# A nanobody against a bacterial nucleotidyltransferase domain

A tryptophan on one of the target's helices is the landmark of this site. Nearby lie strands carrying both hydrophobic and acidic side chains, and a helical phenylalanine. The target is a bacterial protein containing a polymerase beta nucleotidyltransferase domain, and the binder is a nanobody. All structures and shifts in binding described here come from a computational model, and none is measured.

Target sequence: MEKNLKVNDEYKILLEKELKRIVQNIKLNYNPNKIILFGSLADGKPSRESDIDLIVIKETKENPWKRIEKVDCFIDHSIPVELLVYTPEEIEERIRMNDFFVKEILEKGKVLYER

Starting nanobody: EVQLVESGGGLVQAGDSLRLSCTASGRTFGNYSFAWFRQAPGKEREFVSVIHWLDGTTDYADSVRGRFSISADSAKNTVYLQMNSLKPEDTAVYYCAVRIGSSPRYRGTEIFYYHWGQGTQVTVSS

The two are predicted to dock like this:
């Protein structure tokens, strides 16, 4: 619940600053195809409990465990980050399977970077 | 590399208890969550319970709330699922899984769980 508007405004600024830094680090060090913001920050409804929710799309043959470990190493966790790393093919497959969660990210998420 | 090894499954009768264990090997980050999922024959895999390492917060699917209890021994890198008052509907292969992050919004969202154990069978006869 929004209880202190001044504190929420300060946290929103911190979130946006950290988001820009995280996106830059992932761009430079991982060279992904696309980065999409989703969740409460993308919906414009951040709170003190808000995380940064990101999906990183990258062509790679690495298994999901290795991808997430690699990208997570480029993130300074001063703010909680929820991270997904998928290939374009995996995204298309989930769309064909009617994966509602993935479809919502693609339809309602905010594209922060696209190569 | 993380490895997850489940144990404790078996055949029991309705009303019995079982305790499942999931031991993680390898390096873990502090912001890990460990979850149990289960898959009954012919059904999709479903969320059962989750525990967050950093704050010990737990959550449960409604179907098991009050009967199952998740706990962790961080010194042993082990997560336990205590299953009481077992019902035939609890029959499934139980999987341990791990993710980075703690958001309760994604507790049952399998794509966040990047490593899974091989599963342990729990069979509850009536």
């Amino acid at each position: 619940m929004e209880k202190n508007l001044k504190v929420n405004d300060e946290y929103k600024i911190l979130l946006e600053k950290e988001l820009k830094r995280i996106v830059q680090n992932i761009k430079l060090n991982y060279n992904p195809n696309k980065i999409i913001l989703f969740g409460s920050l993308a919906d414009g409804k951040p709170s003190r409990e808000s995380d940064i929710d990101l999906i990183v799309i990258k062509e790679t043959k690495e298994n999901p465990w290795k991808r997430i470990e690699k990208v997570d190493c480029f993130i300074d966790h001063s703010i909680p980050v929820e991270l997904l790393v998928y290939t374009p093919e995996e995204i298309e497959e989930r769309i064909r399977m009617n994966d509602f969660f993935v479809k919502e990210i693609l339809e309602k998420g905010k594209v922060l970077y696209e190569r | 590399e993380v490895q997850l090894v489940e144990s404790g499954g078996g055949l029991v009768q309705a009303g019995d208890s079982l305790r499942l264990s999931c031991t993680a090997s390898g390096r873990t980050f502090g912001n890990y969550s460990f979850a149990w999922f289960r898959q009954a024959p012919g059904k999709e895999r479903e969320f059962v319970s989750v525990i967050h390492w950093l704050d010990g917060t737990t959550d449960y699917a409604d179907s098991v709330r009050g009967r199952f209890s998740i706990s962790a021994d961080s010194a042993k890198n082990t997560v336990y699922l205590q299953m009481n008052s077992l019902k035939p509907e609890d029959t499934a292969v139980y999987y341990c899984a791990v993710r980075i992050g703690s958001s309760p919004r994604y507790r049952g969202t399998e794509i966040f769980y990047y490593h899974w154990g091989q599963g342990t069978q729990v069979t509850v006869s009536s």

Numbering runs sequentially along each chain, with no antibody scheme. At the start, the nanobody's Val2, Tyr32, Val98, Tyr114 and His115 surround that tryptophan, target Trp65, while much of CDR3 lies against the strands and target Phe101. Each trial changes the template, meaning the best design so far, and is compared with it.

## Trial 1: Tyr32Val/Ile111Leu/Phe112His

Tyr32 in CDR1 rests on target Trp65. In CDR3, Ile111 touches target Leu84, Tyr86, Arg94 and Phe101, and Phe112 touches target Phe38, Glu82, Leu84 and Phe101. Computed binding goes down sharply, and the model finds no reliable pose. Polar histidine may suit this largely hydrophobic patch poorly, but the changes cannot be separated.

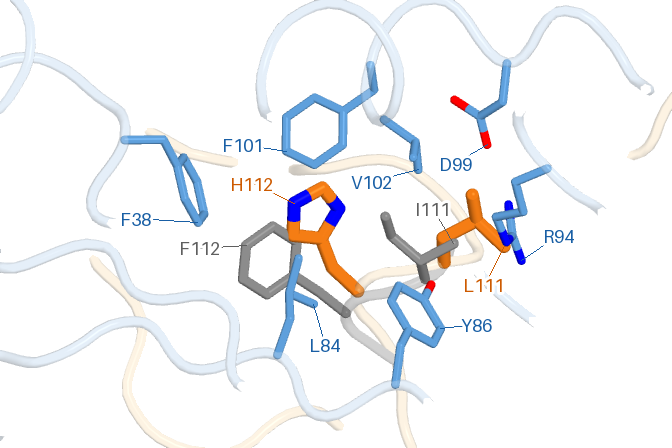
Ile111Leu/Phe112His overlaid on the earlier pose near target Leu84 and Phe101, with old side chains gray, new ones orange and target residues blue. Dashes in these pictures mark polar contacts in a single prediction; the text follows the consensus of the predictions, so the two can differ.

## Trial 2: Ile100Leu

Ile100 in CDR3 leans on Ile68 of the target helix. The change brings a predicted gain and enters the template. Leucine keeps that contact and also reaches target Asp72, while the nanobody's Arg105 gains a salt bridge to target Asp51. Branching farther from the backbone probably lets leucine fit the helix better.

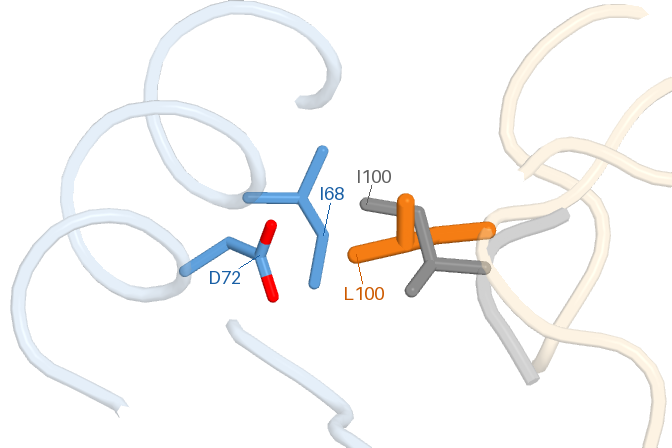
Ile100Leu beside target Ile68 and Asp72.

## Trial 3: Tyr114Trp

Tyr114 in CDR3 lies against target Trp65 and Ile68. Tryptophan is disfavored by the calculation, so the template stands. The larger ring keeps both partners and adds target Pro64, which leaves the loss unexplained by contacts.

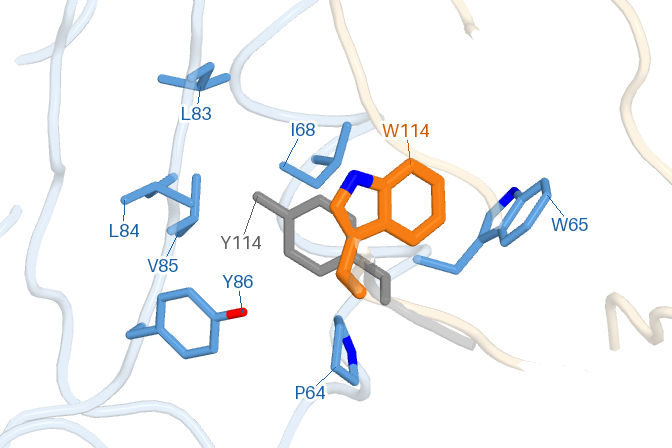
Tyr114Trp near target Pro64, Trp65 and Ile68.

## Trial 4: Gly108His/Thr109Gln/Phe112Leu

Within CDR3, Gly108 has no steady partner, Thr109 touches target Phe101, and Phe112 spans the patch around target Leu84. The result is a large predicted loss. His108 finds no lasting contact and Gln109 stays on Phe101, but Leu112 retains only Leu84. That reduced coverage is a plausible cause, though losing a flexible glycine could also matter.

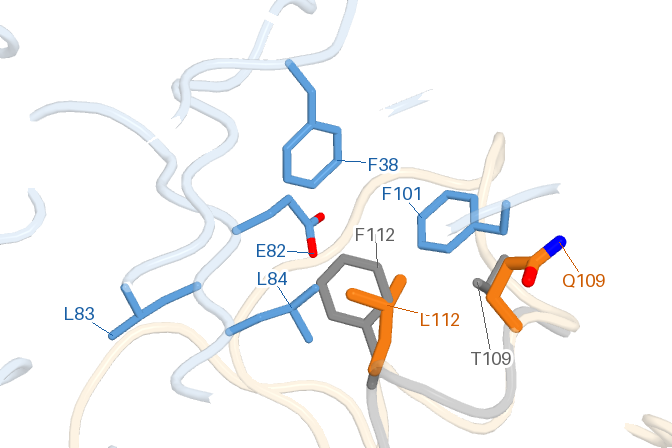
Phe112Leu and Thr109Gln near target Phe38, Leu84 and Phe101.

## Trial 5: Tyr32Leu

In the current template, Tyr32 only grazes target Glu69. Computed binding is essentially unchanged with leucine, and the change is not kept. Leu32 settles against target Trp65, suggesting that the aromatic ring is dispensable and the new contact worth little.

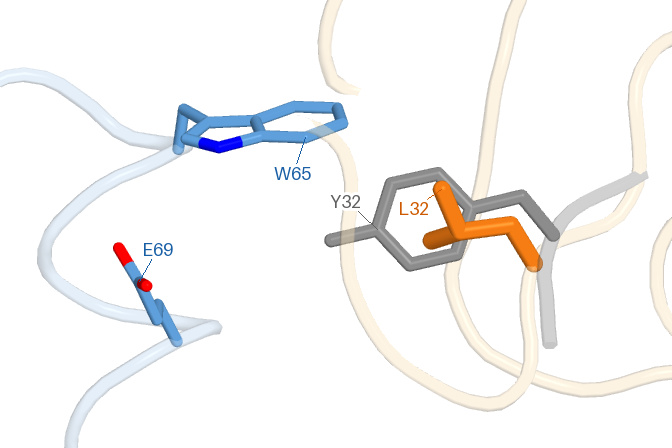
Tyr32Leu beside target Trp65 and Glu69.

## Trial 6: Tyr32Phe/Arg99Thr/Phe112Trp

Tyr32 skims target Glu69, Arg99 in CDR3 forms a salt bridge with target Glu82, and Phe112 covers the hydrophobic patch. Together these changes are predicted to diminish binding greatly, with no trustworthy pose. Threonine cannot replace the charge pair, and tryptophan may crowd the patch; either could contribute.

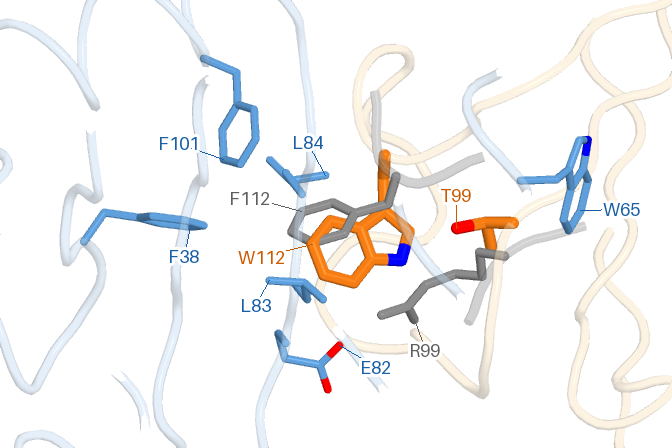
Phe112Trp and Arg99Thr near target Phe38, Glu82 and Leu84.

## Trial 7: Phe112Ile

This change alone replaces the ring touching target Phe38, Glu82, Leu84 and Phe101. Computed binding goes down steeply. Ile112 reaches only Leu84, and the neighboring Ile111 loses its own contact with that residue, although the nanobody's Arg105 picks up target Gly39. In this template, the smaller side chain apparently leaves the patch underfilled.

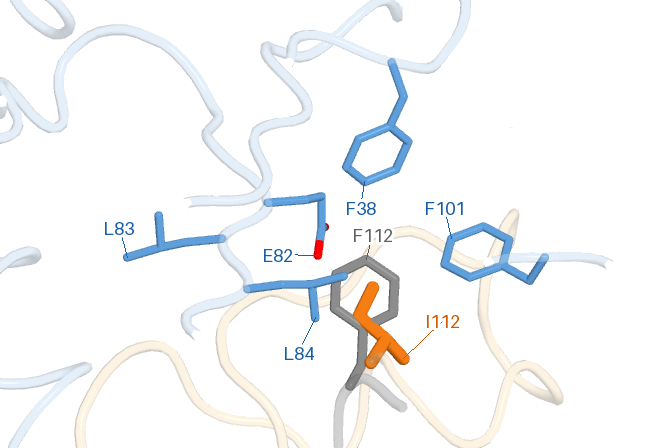
Phe112Ile near target Phe38, Glu82, Leu84 and Phe101.

## Trial 8: Ile111Val

Ile111 nestles among target Leu84, Tyr86, Arg94 and Phe101, with a backbone hydrogen bond to Tyr86. Shortening it gives a predicted loss. Valine holds only Leu84 and Phe101, and the bridge from the nanobody's Arg105 to target Asp51 also disappears. Isoleucine's extra carbon probably helps seat this part of the loop.

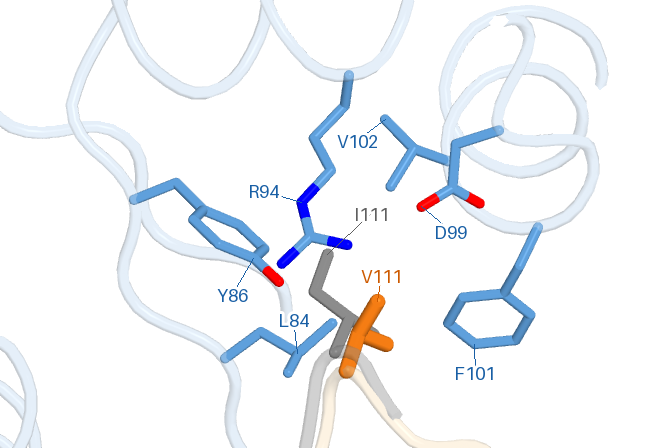
Ile111Val among target Leu84, Tyr86, Arg94 and Phe101.

## Trial 9: Ile111Trp/Phe112Gln/His115Lys

Ile111 and Phe112 share target Leu84 and Phe101, while His115, at the end of CDR3, touches target Trp65. The combination is strongly disfavored by the calculation and yields no dependable pose. Extra bulk at 111, polarity at 112 and charge at 115 could each disturb the packing.

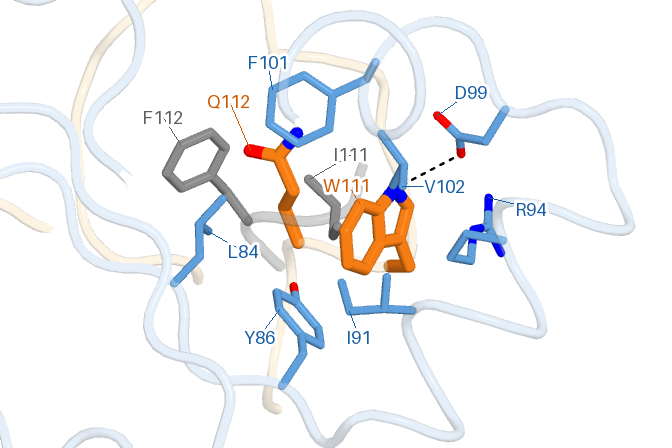
Ile111Trp/Phe112Gln near target Leu84, Tyr86 and Phe101.

## Trial 10: Tyr32Gly/Arg99Leu/Arg105Gly

Tyr32 has slight contact with target Glu69. Arg99 pairs with target Glu82, and Arg105, also in CDR3, with target Asp51 and Asp53. A large predicted loss follows, and the model cannot place the nanobody with confidence. Removing positive charges that face acidic residues is a likely cause, though the new glycines may also loosen the loops.

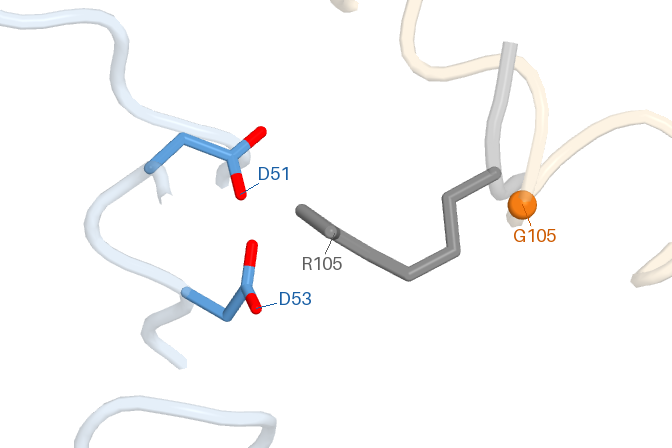
Arg105Gly overlaid on the earlier pose beside target Asp51 and Asp53.

## Trial 11: Asn31Arg/Phe112Ile/Tyr114Trp

Asn31 in CDR1 has no steady partner, Phe112 covers the patch around target Leu84, and Tyr114 touches target Trp65 and Ile68. This set is predicted to boost binding and becomes the template.

Arg31 forms a salt bridge with target Asp72, and both hydrogen-bonds to and packs against target His77. Ile112 now reaches target Phe38, Leu84 and Phe101, and Trp114 adds target Pro64. The nanobody's Glu1, Leu4 and Phe29 gain contacts with target Asn63, Trp65 and Glu69, respectively. Its Arg27 and Arg105 lose bridges to target Glu69 and Asp51, and its Ile111 leaves target Leu84.

Phe112Ile and Tyr114Trp were each disfavored alone, so context matters. Arg31 may anchor a shifted pose that accommodates them, but it is never tested by itself.

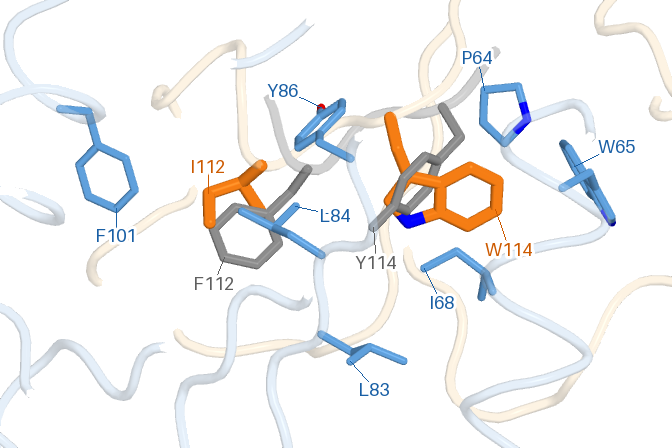
Tyr114Trp and Phe112Ile near target Pro64, Trp65, Leu84 and Phe101.

## Trial 12: Val98Thr/Arg99Gly/Gly101Ala

In CDR3, Val98 touches target Trp65, Arg99 pairs with target Glu82, and Gly101 brushes target Val81 and Glu82. Computed binding goes far down, without a credible pose. Losing the salt bridge is again a suspect, alongside a hydroxyl facing Trp65 and a methyl added close to the target strand.

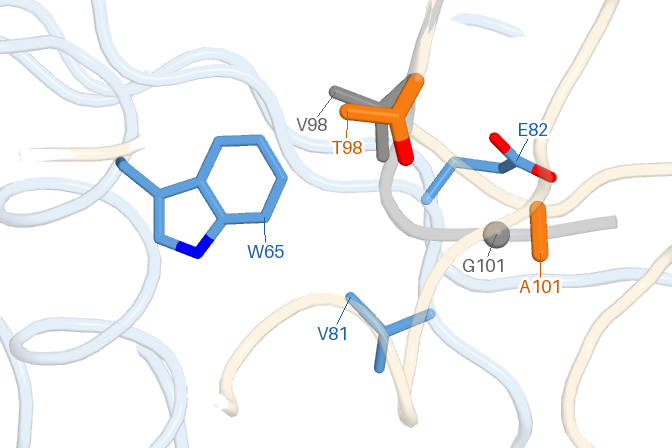
Gly101Ala and Val98Thr overlaid on the earlier pose near target Trp65, Val81 and Glu82.

## Trial 13: Arg31Tyr/Tyr32Arg/Leu100Asn

Arg31 engages target Asp72 and His77, and Tyr32 now touches target Trp65 and Ile68. Leu100 contacts target Ile68, Asp72 and Leu83, with a backbone-to-backbone hydrogen bond to Leu83. The calculation heavily disfavors the set and settles on no convincing pose. The changes remove a charge pair and put polar groups against hydrophobic surface, both plausibly costly.

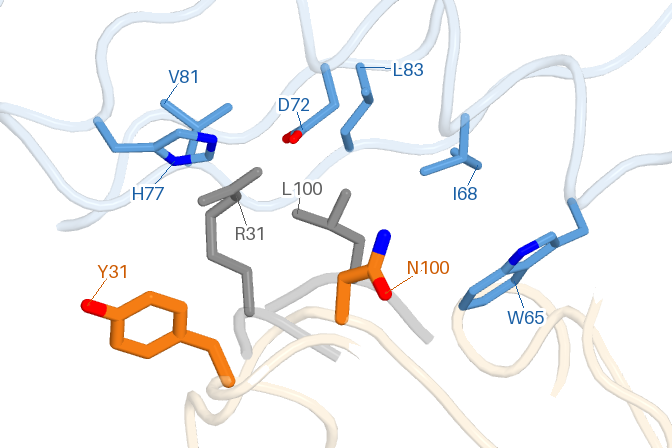
Leu100Asn and Arg31Tyr near target Ile68, Asp72, His77 and Leu83.

## Trial 14: Thr109Gln/Ile112Met/Trp114Tyr

Thr109 touches target Phe101, Ile112 touches target Phe38, Leu84 and Phe101, and Trp114 touches target Pro64, Trp65 and Ile68. The outcome is a predicted loss. Each replacement keeps the same partners, so local contacts do not explain it. Elsewhere, the nanobody's Glu1, Leu4 and Phe29 lose their contacts while its Arg27 meets target Glu69, hinting at a less favorable seating along the helix.

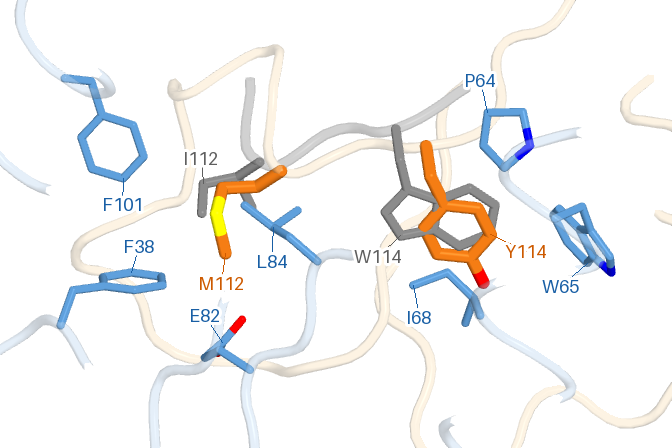
Trp114Tyr and Ile112Met near target Phe38, Trp65, Ile68 and Leu84.

## Trial 15: Tyr32Phe/Thr109Ser/Tyr113Asn

Tyr32 lies on target Trp65 and Ile68, Thr109 on target Phe101, and Tyr113 in CDR3 just brushes target Tyr86. The changes are predicted to diminish binding severely, and the pose becomes uncertain. The old contacts offer little explanation for so large an effect; Tyr113 might help support the loop itself.

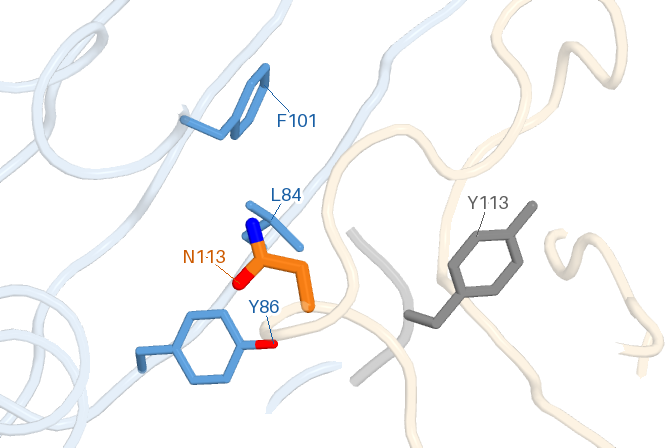
Tyr113Asn overlaid on the earlier pose near target Leu84, Tyr86 and Phe101.

## Trial 16: Tyr32Leu/Leu54Ser/Tyr113Trp

Tyr32 contacts target Trp65 and Ile68, Leu54 in CDR2 has no steady partner, and Tyr113 grazes target Tyr86. Computed binding goes up, and all three changes join the template.

Leu32 only skims Trp65, and neither Ser54 nor Trp113 holds a steady target contact. Instead, the nanobody's framework residues Gln3 and Ala24 move onto Trp65, and its Arg27 packs against target Glu69. Its Glu1, Val2 and Ser103 lose contacts. The benefit seems indirect, perhaps through loop shape, and cannot be assigned to one change.

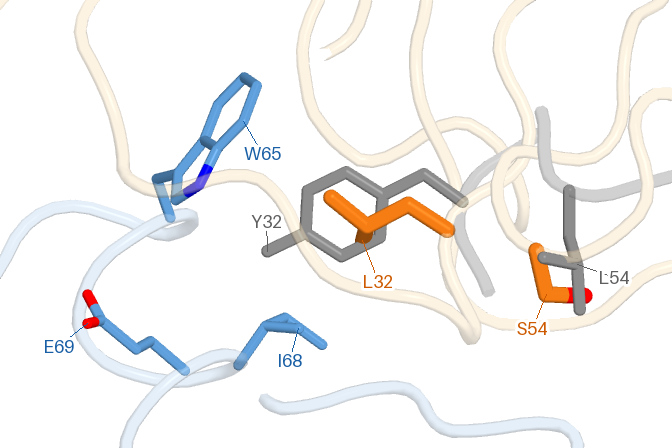
Tyr32Leu/Leu54Ser with target Trp65, Ile68 and Glu69.

## Trial 17: Arg27His/Phe29His/Phe34Trp

In CDR1, Arg27 makes a salt bridge with target Glu69 and a backbone hydrogen bond to target Trp65. Phe29 lies across target Ile68, Glu69 and Asp72, and Phe34 touches Trp65. The predicted loss is large, and the template is retained.

His27 makes only glancing contact, His29 keeps just Asp72, now with a hydrogen bond, and Trp34 has no steady partner. The nanobody's Gln3 and Ala24 leave Trp65, and its Leu100 leaves Ile68. New contacts from its Val2, Ile112 and His115 apparently cannot offset the reduced coverage of the helix.

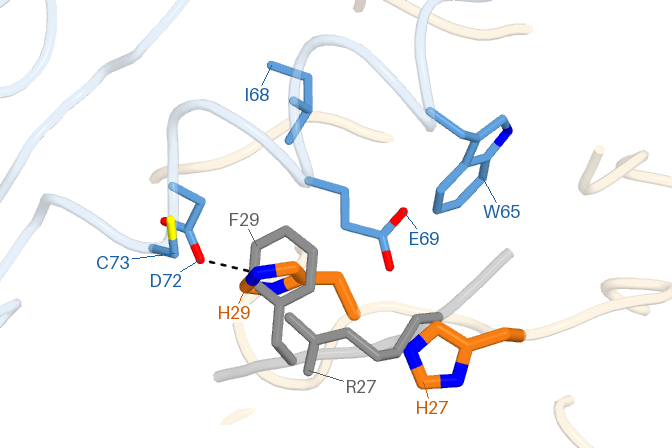
Phe29His and Arg27His near target Trp65, Ile68, Glu69 and Asp72.

## What the predictions favor against this target

The best design comes from trial 16 and carries Asn31Arg/Tyr32Leu/Leu54Ser/Ile100Leu/Phe112Ile/Tyr113Trp/Tyr114Trp. It shows a large predicted gain over the start, with a confidently modelled interface.

Final nanobody: EVQLVESGGGLVQAGDSLRLSCTASGRTFGRLSFAWFRQAPGKEREFVSVIHWSDGTTDYADSVRGRFSISADSAKNTVYLQMNSLKPEDTAVYYCAVRLGSSPRYRGTEIIWWHWGQGTQVTVSS

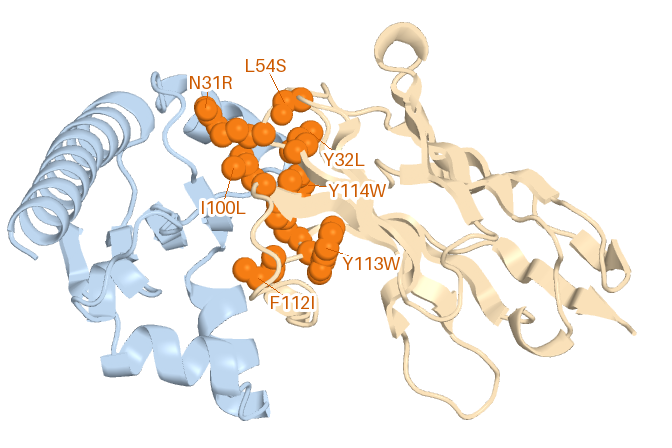
The final complex, with the target pale blue, the nanobody pale orange and side chains that differ from the start as orange spheres.

The predictions favor broad, mostly hydrophobic coverage of the target helix. Target Trp65 is enclosed by the nanobody's Gln3, Leu4, Ala24, Phe34, Val98, Trp114 and His115, while target Ile68 meets its Phe29, Leu100 and Trp114. Leucine at 100 is the one gain traced to a single change.

Around target Leu84 and Phe101, the calculation favors well-fitted hydrophobic side chains from CDR3: isoleucine over valine at 111, and phenylalanine or isoleucine at 112, depending on the rest of the design. The nanobody's Tyr106, never varied, also covers Phe101 and hydrogen-bonds to target Asp53.

The favored design answers the target's acids with arginines: Arg27 to Glu69, Arg31 to Asp72, Arg99 to Glu82 and Arg105 to Asp53. In the opposite direction, the nanobody's Glu110 pairs with target Arg94.

The predictions argue against removing those arginines or putting polar side chains at 100 and 112, although that evidence comes from combined changes. They also caution against judging a side chain by its contacts alone, since tryptophan at 114 touches more of the helix yet is favored only in combination.